Researcher: The target is a CarD family transcriptional regulator from Clostridiaceae.

Target sequence: MFEIGDKIIYPMQGAGVIQGIEEKDFSGEKKKYYIIKMLTNNMQLMIPMDRIIDSNLRLVTNESTLDKILLDLNTTDFSSNDNISSKQRYQSNMDKIKSGSLKENLEVVYDLTCLSKEKSLNSTEKQMLTNARKFLVDEIILVKNLTEDEADNLLDENIN

Starting minibinder sequence: MKPGARVELAILKKGKQLIIVAQDFPRSISEEEAKRLALKGAKKKFGLDDKDVKIEIRFIREQ

Structure prediction before any mutation:
Amino acid sequence: MFEIGDKIIYPMQGAGVIQGIEEKDFSGEKKKYYIIKMLTNNMQLMIPMDRIIDSNLRLVTNESTLDKILLDLNTTDFSSNDNISSKQRYQSNMDKIKSGSLKENLEVVYDLTCLSKEKSLNSTEKQMLTNARKFLVDEIILVKNLTEDEADNLLDENIN
Amino acid sequence: MKPGARVELAILKKGKQLIIVAQDFPRSISEEEAKRLALKGAKKKFGLDDKDVKIEIRFIREQ
Repeated sequence: MFEIGDKIIYPMQGAGVIQGIEEKDFSGEKKKYYIIKMLTNNMQLMIPMDRIIDSNLRLVTNESTLDKILLDLNTTDFSSNDNISSKQRYQSNMDKIKSGSLKENLEVVYDLTCLSKEKSLNSTEKQMLTNARKFLVDEIILVKNLTEDEADNLLDENIN
Repeated sequence: MKPGARVELAILKKGKQLIIVAQDFPRSISEEEAKRLALKGAKKKFGLDDKDVKIEIRFIREQ
């Protein structure tokens, strides 16, 4: 159950805020919907309340947990593993992003950032990194009430 | 009292409603242009090329 004002993550779609609950009539069906204002664009998402569990919608991570996850990242040792094909790496990272987990999404950003220091990323890898970073920056904005630039700098400070 | 215009897209797969996406536009926008832009944006974000996906479009102009 979500409340108005809740800051949320919609996996693969990004961060937003619950604005309310409205009844809508589409396709001859009247249903109640959560109304969500997305952070990064002028779009609202409306999710049927009877399908909210299937959406994997979650509240943003609390600040203390976010701080711990970022701190633990600094102790993570990513080693390049030549035994994993580019397709296997991509699929593993895509599964992590689809989970909507902050920690798993951060692992994707760390993996691709480290890989970029060894070789040029292909266009698919660059797009995945850009998307994964955007999801993290937007969650940090909501959790810490930062500007986009401040959140971006915070992320960069922790993934070096 | 929202100024402007709005497009609502109901996205359905196999007859089941998945999500509604709404986008606001300046009041001066034509209905045709608003629908085109909203659909383009939704296709990019939700991958609406699947043959099992249907879209119901509604245009609303606020007074």

All structures and binding outcomes here are predictions from modelled complexes, not measurements.

What happens with Glu8 to Val and Leu12 to Phe, both in the binder's first strand?

Modeller: The variant comes out behind in the prediction, so the starting design remains the template. Val8 still rests against target Phe26 but cannot make the glutamate's salt bridge to target Lys24. Phe12, like the leucine, only grazes target Ser27, and binder Arg58 loses its hydrogen bond to the backbone of target Asp25. The missing charge pair is a plausible cost.

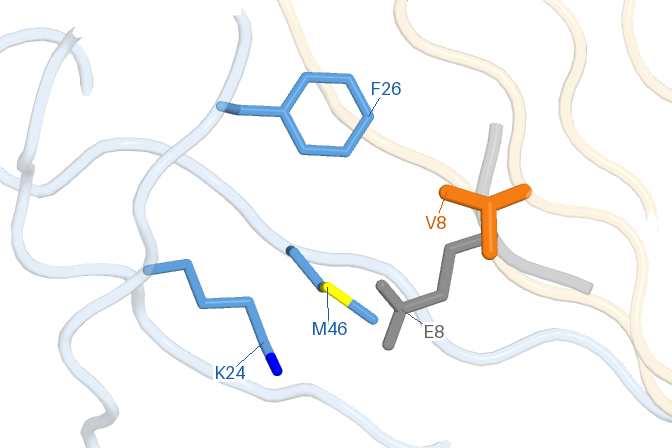
Glu8 to Val beside target Lys24, Phe26 and Met46, with the old side chain gray, the new one orange and target residues blue. Only one of the repeated predictions is pictured each time, with dashes for its possible hydrogen bonds; some don't hold up in repeat predictions, and the text doesn't count them.

Researcher: And Leu12 to Val with Phe46 to Met, in the binder's first helix?

Modeller: That pair is predicted to be harmless, though no gain, and is not adopted. Val12 has no lasting contact with the target. Met46 keeps the phenylalanine's contact with target Gln13 but loses target Leu45, while binder Lys45 settles against target Met43, perhaps compensating.

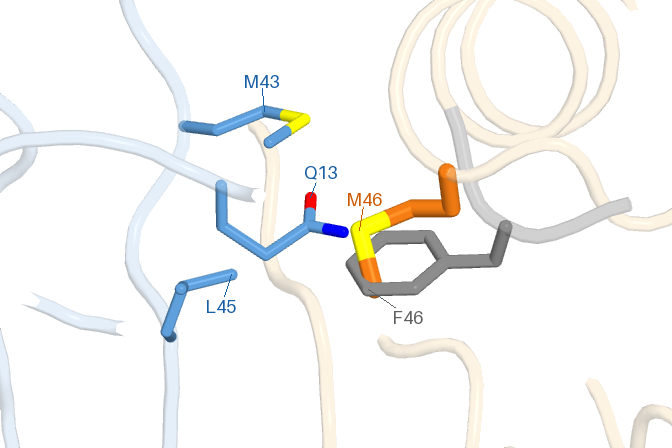
Phe46 to Met, with target Gln13, Met43 and Leu45.

Researcher: What about Lys2 to Val in a loop and Asp24 to Glu in the binder's second strand?

Modeller: They come out about level in the prediction, and the template stays. Binder position 2 makes no stable target contact either way, and both acids at 24 merely brush target Asn42. Such peripheral positions probably contribute little.

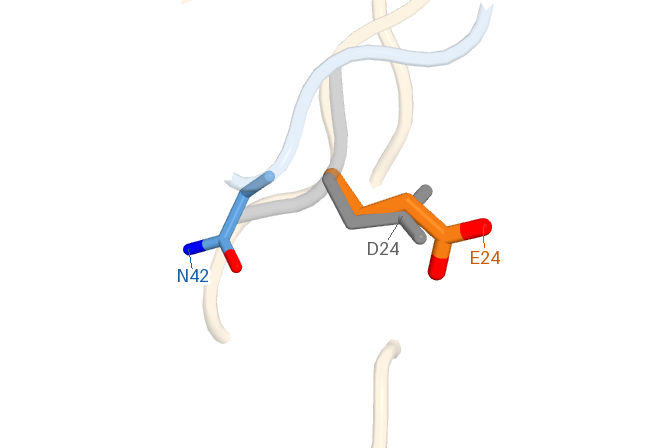
Asp24 to Glu near target Asn42.

Researcher: How do Arg6 to Val in the first strand and Gln17 to Arg in the second fare?

Modeller: Together they are predicted to be harmful. Val6 gives up the arginine's hydrogen bond to target Gln44. Arg17 gains a salt bridge to target Glu29 and lies against Phe26 and Tyr33, but loses the glutamine's hydrogen bonds with target Tyr33 and Arg51. The new charge pair apparently cannot repay those losses.

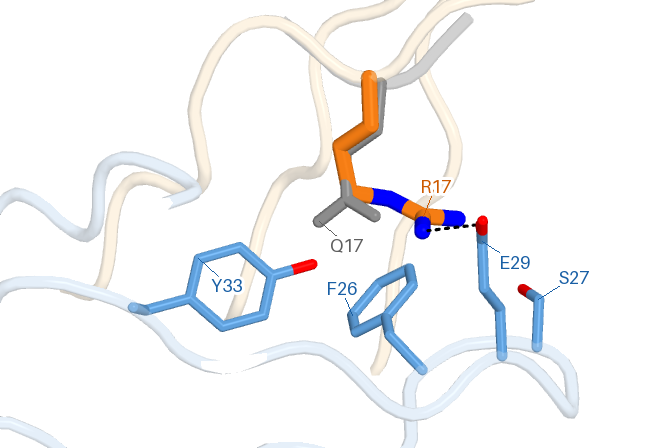
Gln17 to Arg among target Phe26, Ser27, Glu29 and Tyr33.

Researcher: Suppose we take Leu12 to Tyr with Gln23 to Leu, in the second strand.

Modeller: This variant comes out ahead in the prediction and becomes the template. Tyr12 hydrogen-bonds to target Ser27, which a leucine side chain cannot do. Leu23 packs against target Met43, where the glutamine only skimmed Asn42 and Met43. Leucine suits a greasy methionine, but either substitution could account for the gain.

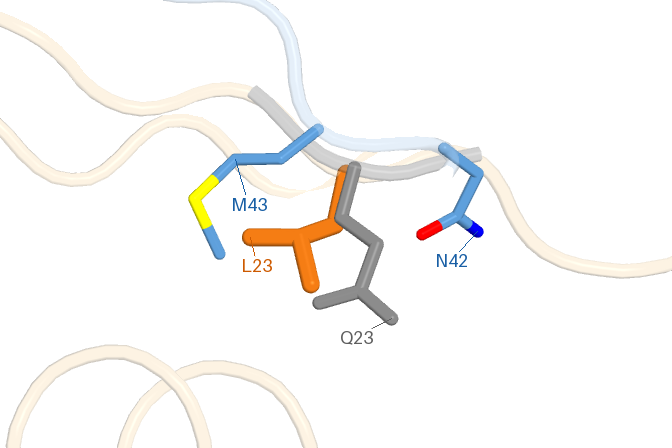
Gln23 to Leu beside target Asn42 and Met43.

Researcher: What follows from Ile19 to Leu in the second strand and Lys45 to Gln in the helix?

Modeller: The pair is predicted to be helpful, and both are carried forward. Gln45 keeps the lysine's hydrogen bond to the backbone of target Gln13, adds one to that residue's side chain, and leans on target Met43. Its amide can both donate and accept, which suits a glutamine partner. Leu19 touches less than the isoleucine did, keeping target Leu45 but losing Tyr10 and Ile47. That makes Gln45 the likelier contributor, though it is not isolated.

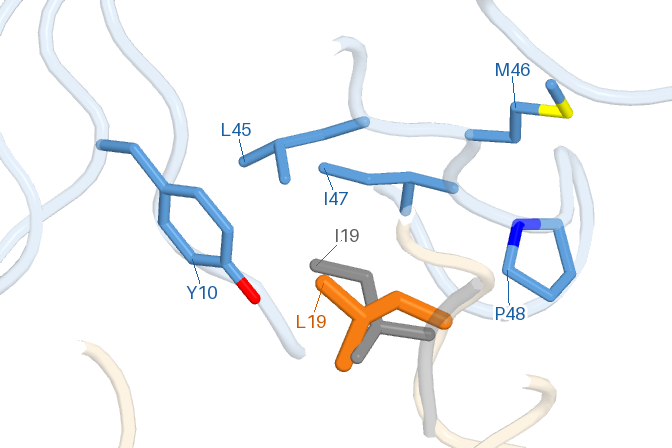
Ile19 to Leu, with target Tyr10, Leu45, Met46, Ile47 and Pro48.

Researcher: And Ala42 to Val in the helix, plus Glu56 to Pro in a loop?

Modeller: The prediction puts this variant ahead, making it the new template. Val42, like the alanine, hardly reaches target Met43. Pro56 stays against target Phe26 but drops the glutamate's hydrogen bond to Ser27. Binder Leu19 picks up target Ile47, while binder Glu8 slips off Phe26. These contacts do not clearly explain the gain; proline may stiffen the loop.

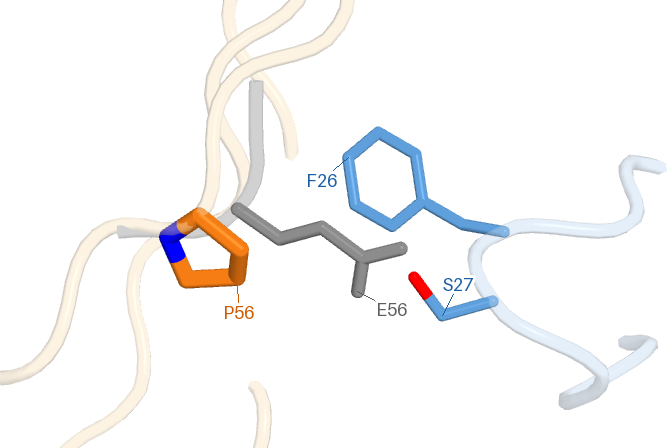
Glu56 to Pro next to target Phe26 and Ser27.

Researcher: How about Val21 to Leu in the second strand, with Phe46 to Leu?

Modeller: These are predicted to be harmful, so neither is kept. Leu21 touches target Met43 and Leu45 just as the valine does, while Leu46 keeps target Gln13 and loses Leu45. Met46 lost that contact too without an overall penalty, so it is an incomplete explanation. Valine's branched shape may also suit the strand better.

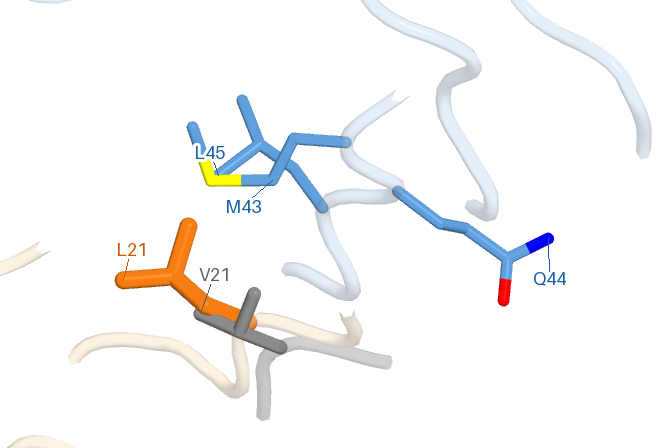
Val21 to Leu against target Met43, Gln44 and Leu45.

Researcher: What do Arg6 to Gln and Ile20 to Gln, in the second strand, do?

Modeller: They come out far behind in the prediction. Gln6 loses the hydrogen bond to target Gln44. Gln20 retains the isoleucine's backbone pairing with target Met46 and still lies against Phe26, Tyr33 and Met46. Those neighbours are largely hydrophobic, so an amide there probably sheds water without finding good partners.

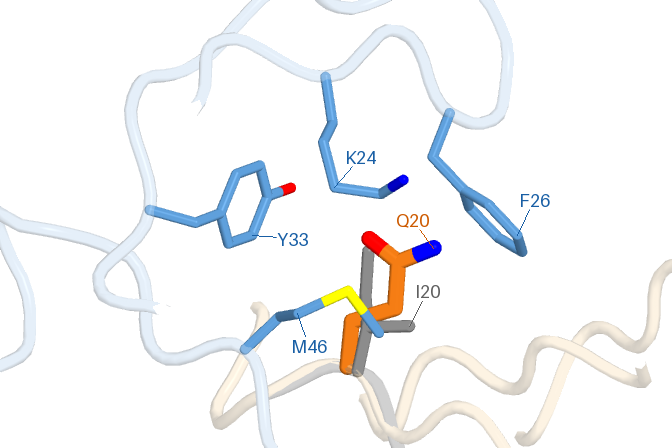
Ile20 to Gln among target Lys24, Phe26, Tyr33 and Met46.

Researcher: Take Glu8 to Met together with Ala22 to His, in the second strand.

Modeller: That combination is predicted to be harmful. Met8 trades the salt bridge to target Lys24 for contact with Phe26. His22 keeps the alanine's backbone pairing with target Gln44, adds a hydrogen bond to that residue and touches Met46. However, binder Arg6 loses target Gln44 and binder Arg58 loses target Asp25, so the larger side chains may be displacing useful neighbours.

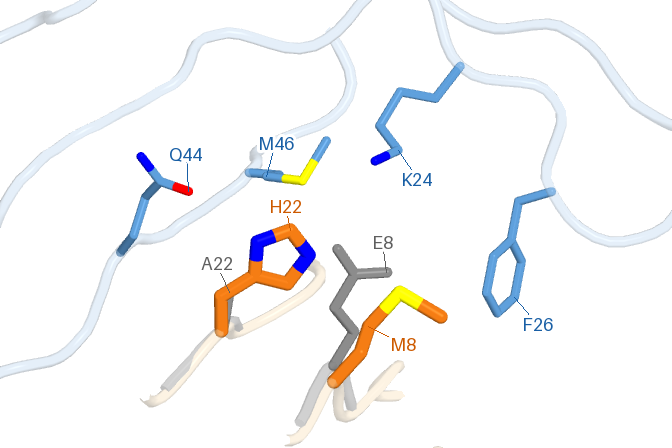
Ala22 to His and Glu8 to Met, with target Lys24, Phe26, Gln44 and Met46.

Researcher: What about Leu19 to Lys and Gln45 to Ile?

Modeller: In the prediction this variant falls behind the template. Lys19 hydrogen-bonds to target Tyr10 but abandons the hydrophobic Leu45 and Ile47. Ile45 keeps target Met43 but cannot hydrogen-bond to Gln13 through its side chain. Each seems to remove chemistry that its patch favors.

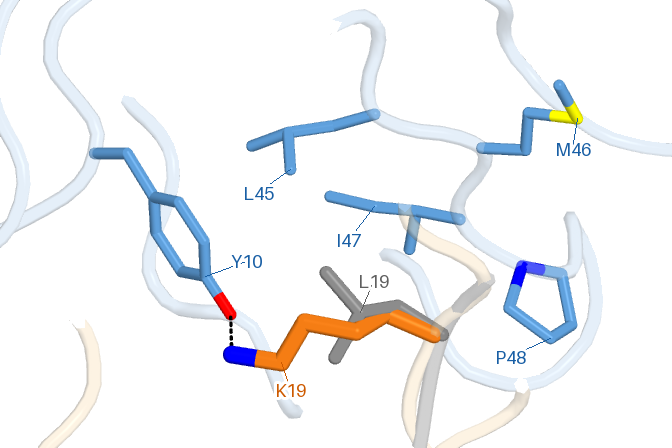
Leu19 to Lys, with target Tyr10, Leu45, Met46, Ile47 and Pro48.

Researcher: And Leu18 to Thr in the second strand, with Gln45 to His?

Modeller: The predicted effect is harmful. Thr18, like the leucine, only brushes target Ile47, Pro48 and Arg51. His45 keeps target Met43 and the hydrogen bond to Gln13's side chain, but misses its backbone. Binder Leu19 also loses target Ile47, and binder Phe46 loses target Leu45, suggesting a looser fit.

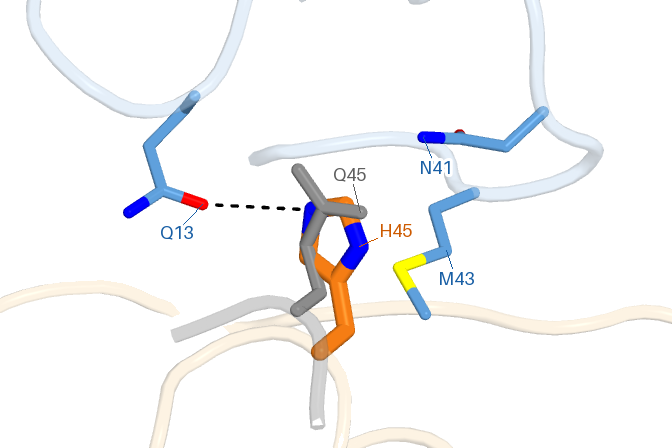
Gln45 to His near target Gln13, Asn41 and Met43.

Researcher: What happens when Ile20 to Tyr accompanies Val21 to Leu?

Modeller: The variant comes out far behind in the prediction. Both residues keep their predecessors' target partners, including the backbone pairing with Met46. Yet binder Gln45 loses the backbone of target Gln13, and binder Phe46 loses target Leu45. Extra bulk in the middle of the interface may push the helix out of place.

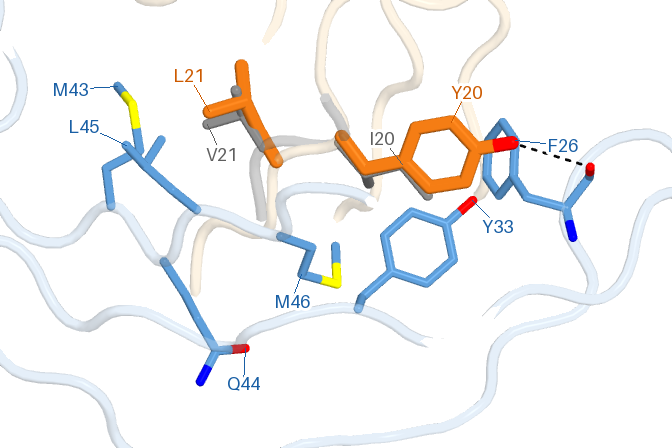
Ile20 to Tyr and Val21 to Leu, with target Phe26, Tyr33, Met43, Gln44, Leu45 and Met46.

Researcher: How do Glu8 to Arg and Phe46 to Trp compare with the template?

Modeller: They are predicted to be very harmful. Arg8 touches target Phe26 but replaces the acidic partner of target Lys24 with another positive charge. Trp46 adds target Met43 to the phenylalanine's Gln13 and Leu45. Meanwhile binder Ala10 loses target Phe26 and binder Gln17 loses target Tyr33. The charge reversal, the bigger ring or both could be responsible.

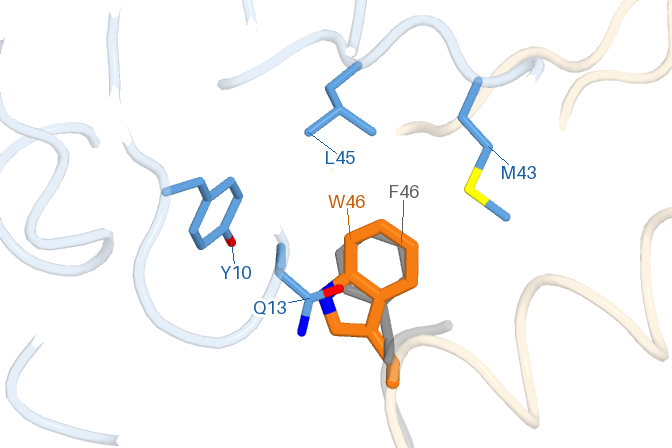
Phe46 to Trp among target Tyr10, Gln13, Met43 and Leu45.

Researcher: What of Ala22 to Phe, with Arg58 to Lys in the binder's third strand?

Modeller: The prediction places them behind. Phe22 preserves the backbone pairing and lies against target Gln44 and Met46, but binder Arg6 loses its hydrogen bond to Gln44, as it did with His22. Lys58 holds no lasting contact, whereas the arginine's broad, flat tip could serve both target Phe26 and the Asp25 backbone. Keeping the charge seems insufficient.

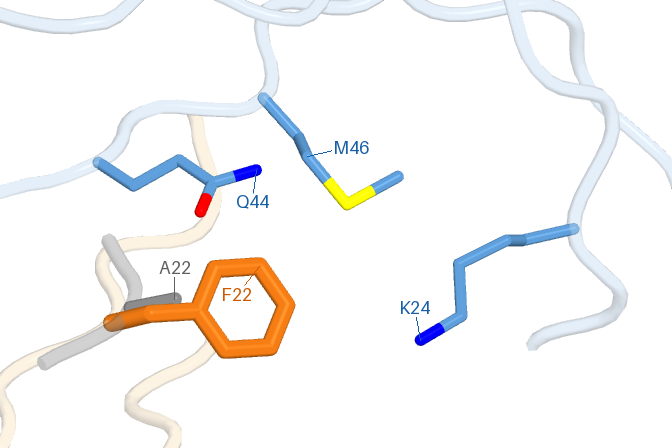
Ala22 to Phe beside target Lys24, Gln44 and Met46.

Researcher: And Val21 to Glu with Arg58 to Gln?

Modeller: This pair is predicted to be strongly harmful. Glu21 puts a charge against target Met43 and Leu45, where valine offers a hydrophobic match. Binder Leu19 shifts from target Leu45 and Ile47 to Tyr10, and binder Leu23 loses Met43. Gln58 keeps target Phe26 but loses the Asp25 backbone. Burying an acid is probably costly, though its share cannot be separated.

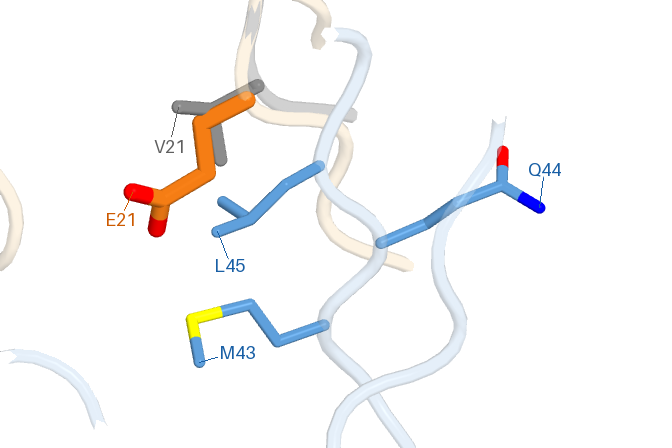
Val21 to Glu against target Met43, Gln44 and Leu45.

Researcher: Which design is best overall?

Modeller: The template carrying Leu12 to Tyr, Ile19 to Leu, Gln23 to Leu, Ala42 to Val, Lys45 to Gln and Glu56 to Pro. It comes out far ahead of the start in the prediction, with a confidently modelled interface in which Tyr12 now hydrogen-bonds to target Glu29.

Its sequence: MKPGARVELAIYKKGKQLLIVALDFPRSISEEEAKRLALKGVKKQFGLDDKDVKIPIRFIREQ

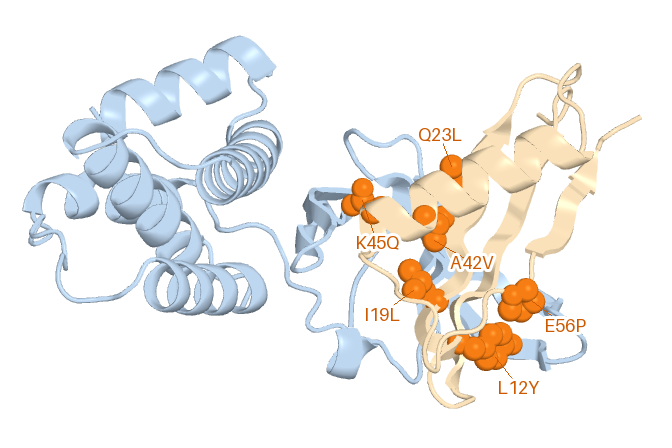
The whole final complex, with the target pale blue, the binder pale orange and side chains that differ from the start as orange spheres.

Researcher: So what does this target want from a binder?

Modeller: Substitutions came in pairs, so individual preferences are inferences. The predictions favor a binder strand whose backbone, at positions 20 and 22, pairs with target Met46 and Gln44. On one face, Ile20 meets target Phe26, Tyr33 and Met46, with small Ala22 alongside. On the other, hydrophobic Leu19, Val21 and Leu23 cover target Met43, Leu45 and Ile47, joined by Phe46 from the helix.

Around that core they favor matched polar partners: binder Gln45 for target Gln13, Glu8 for Lys24, Arg6 for Gln44, Gln17 for Tyr33 and Arg58 for the Asp25 backbone. They disfavor polar or charged side chains at binder positions 19 to 21, extra bulk at 20 to 22, and removing the acid at 8, even when the replacement makes new contacts.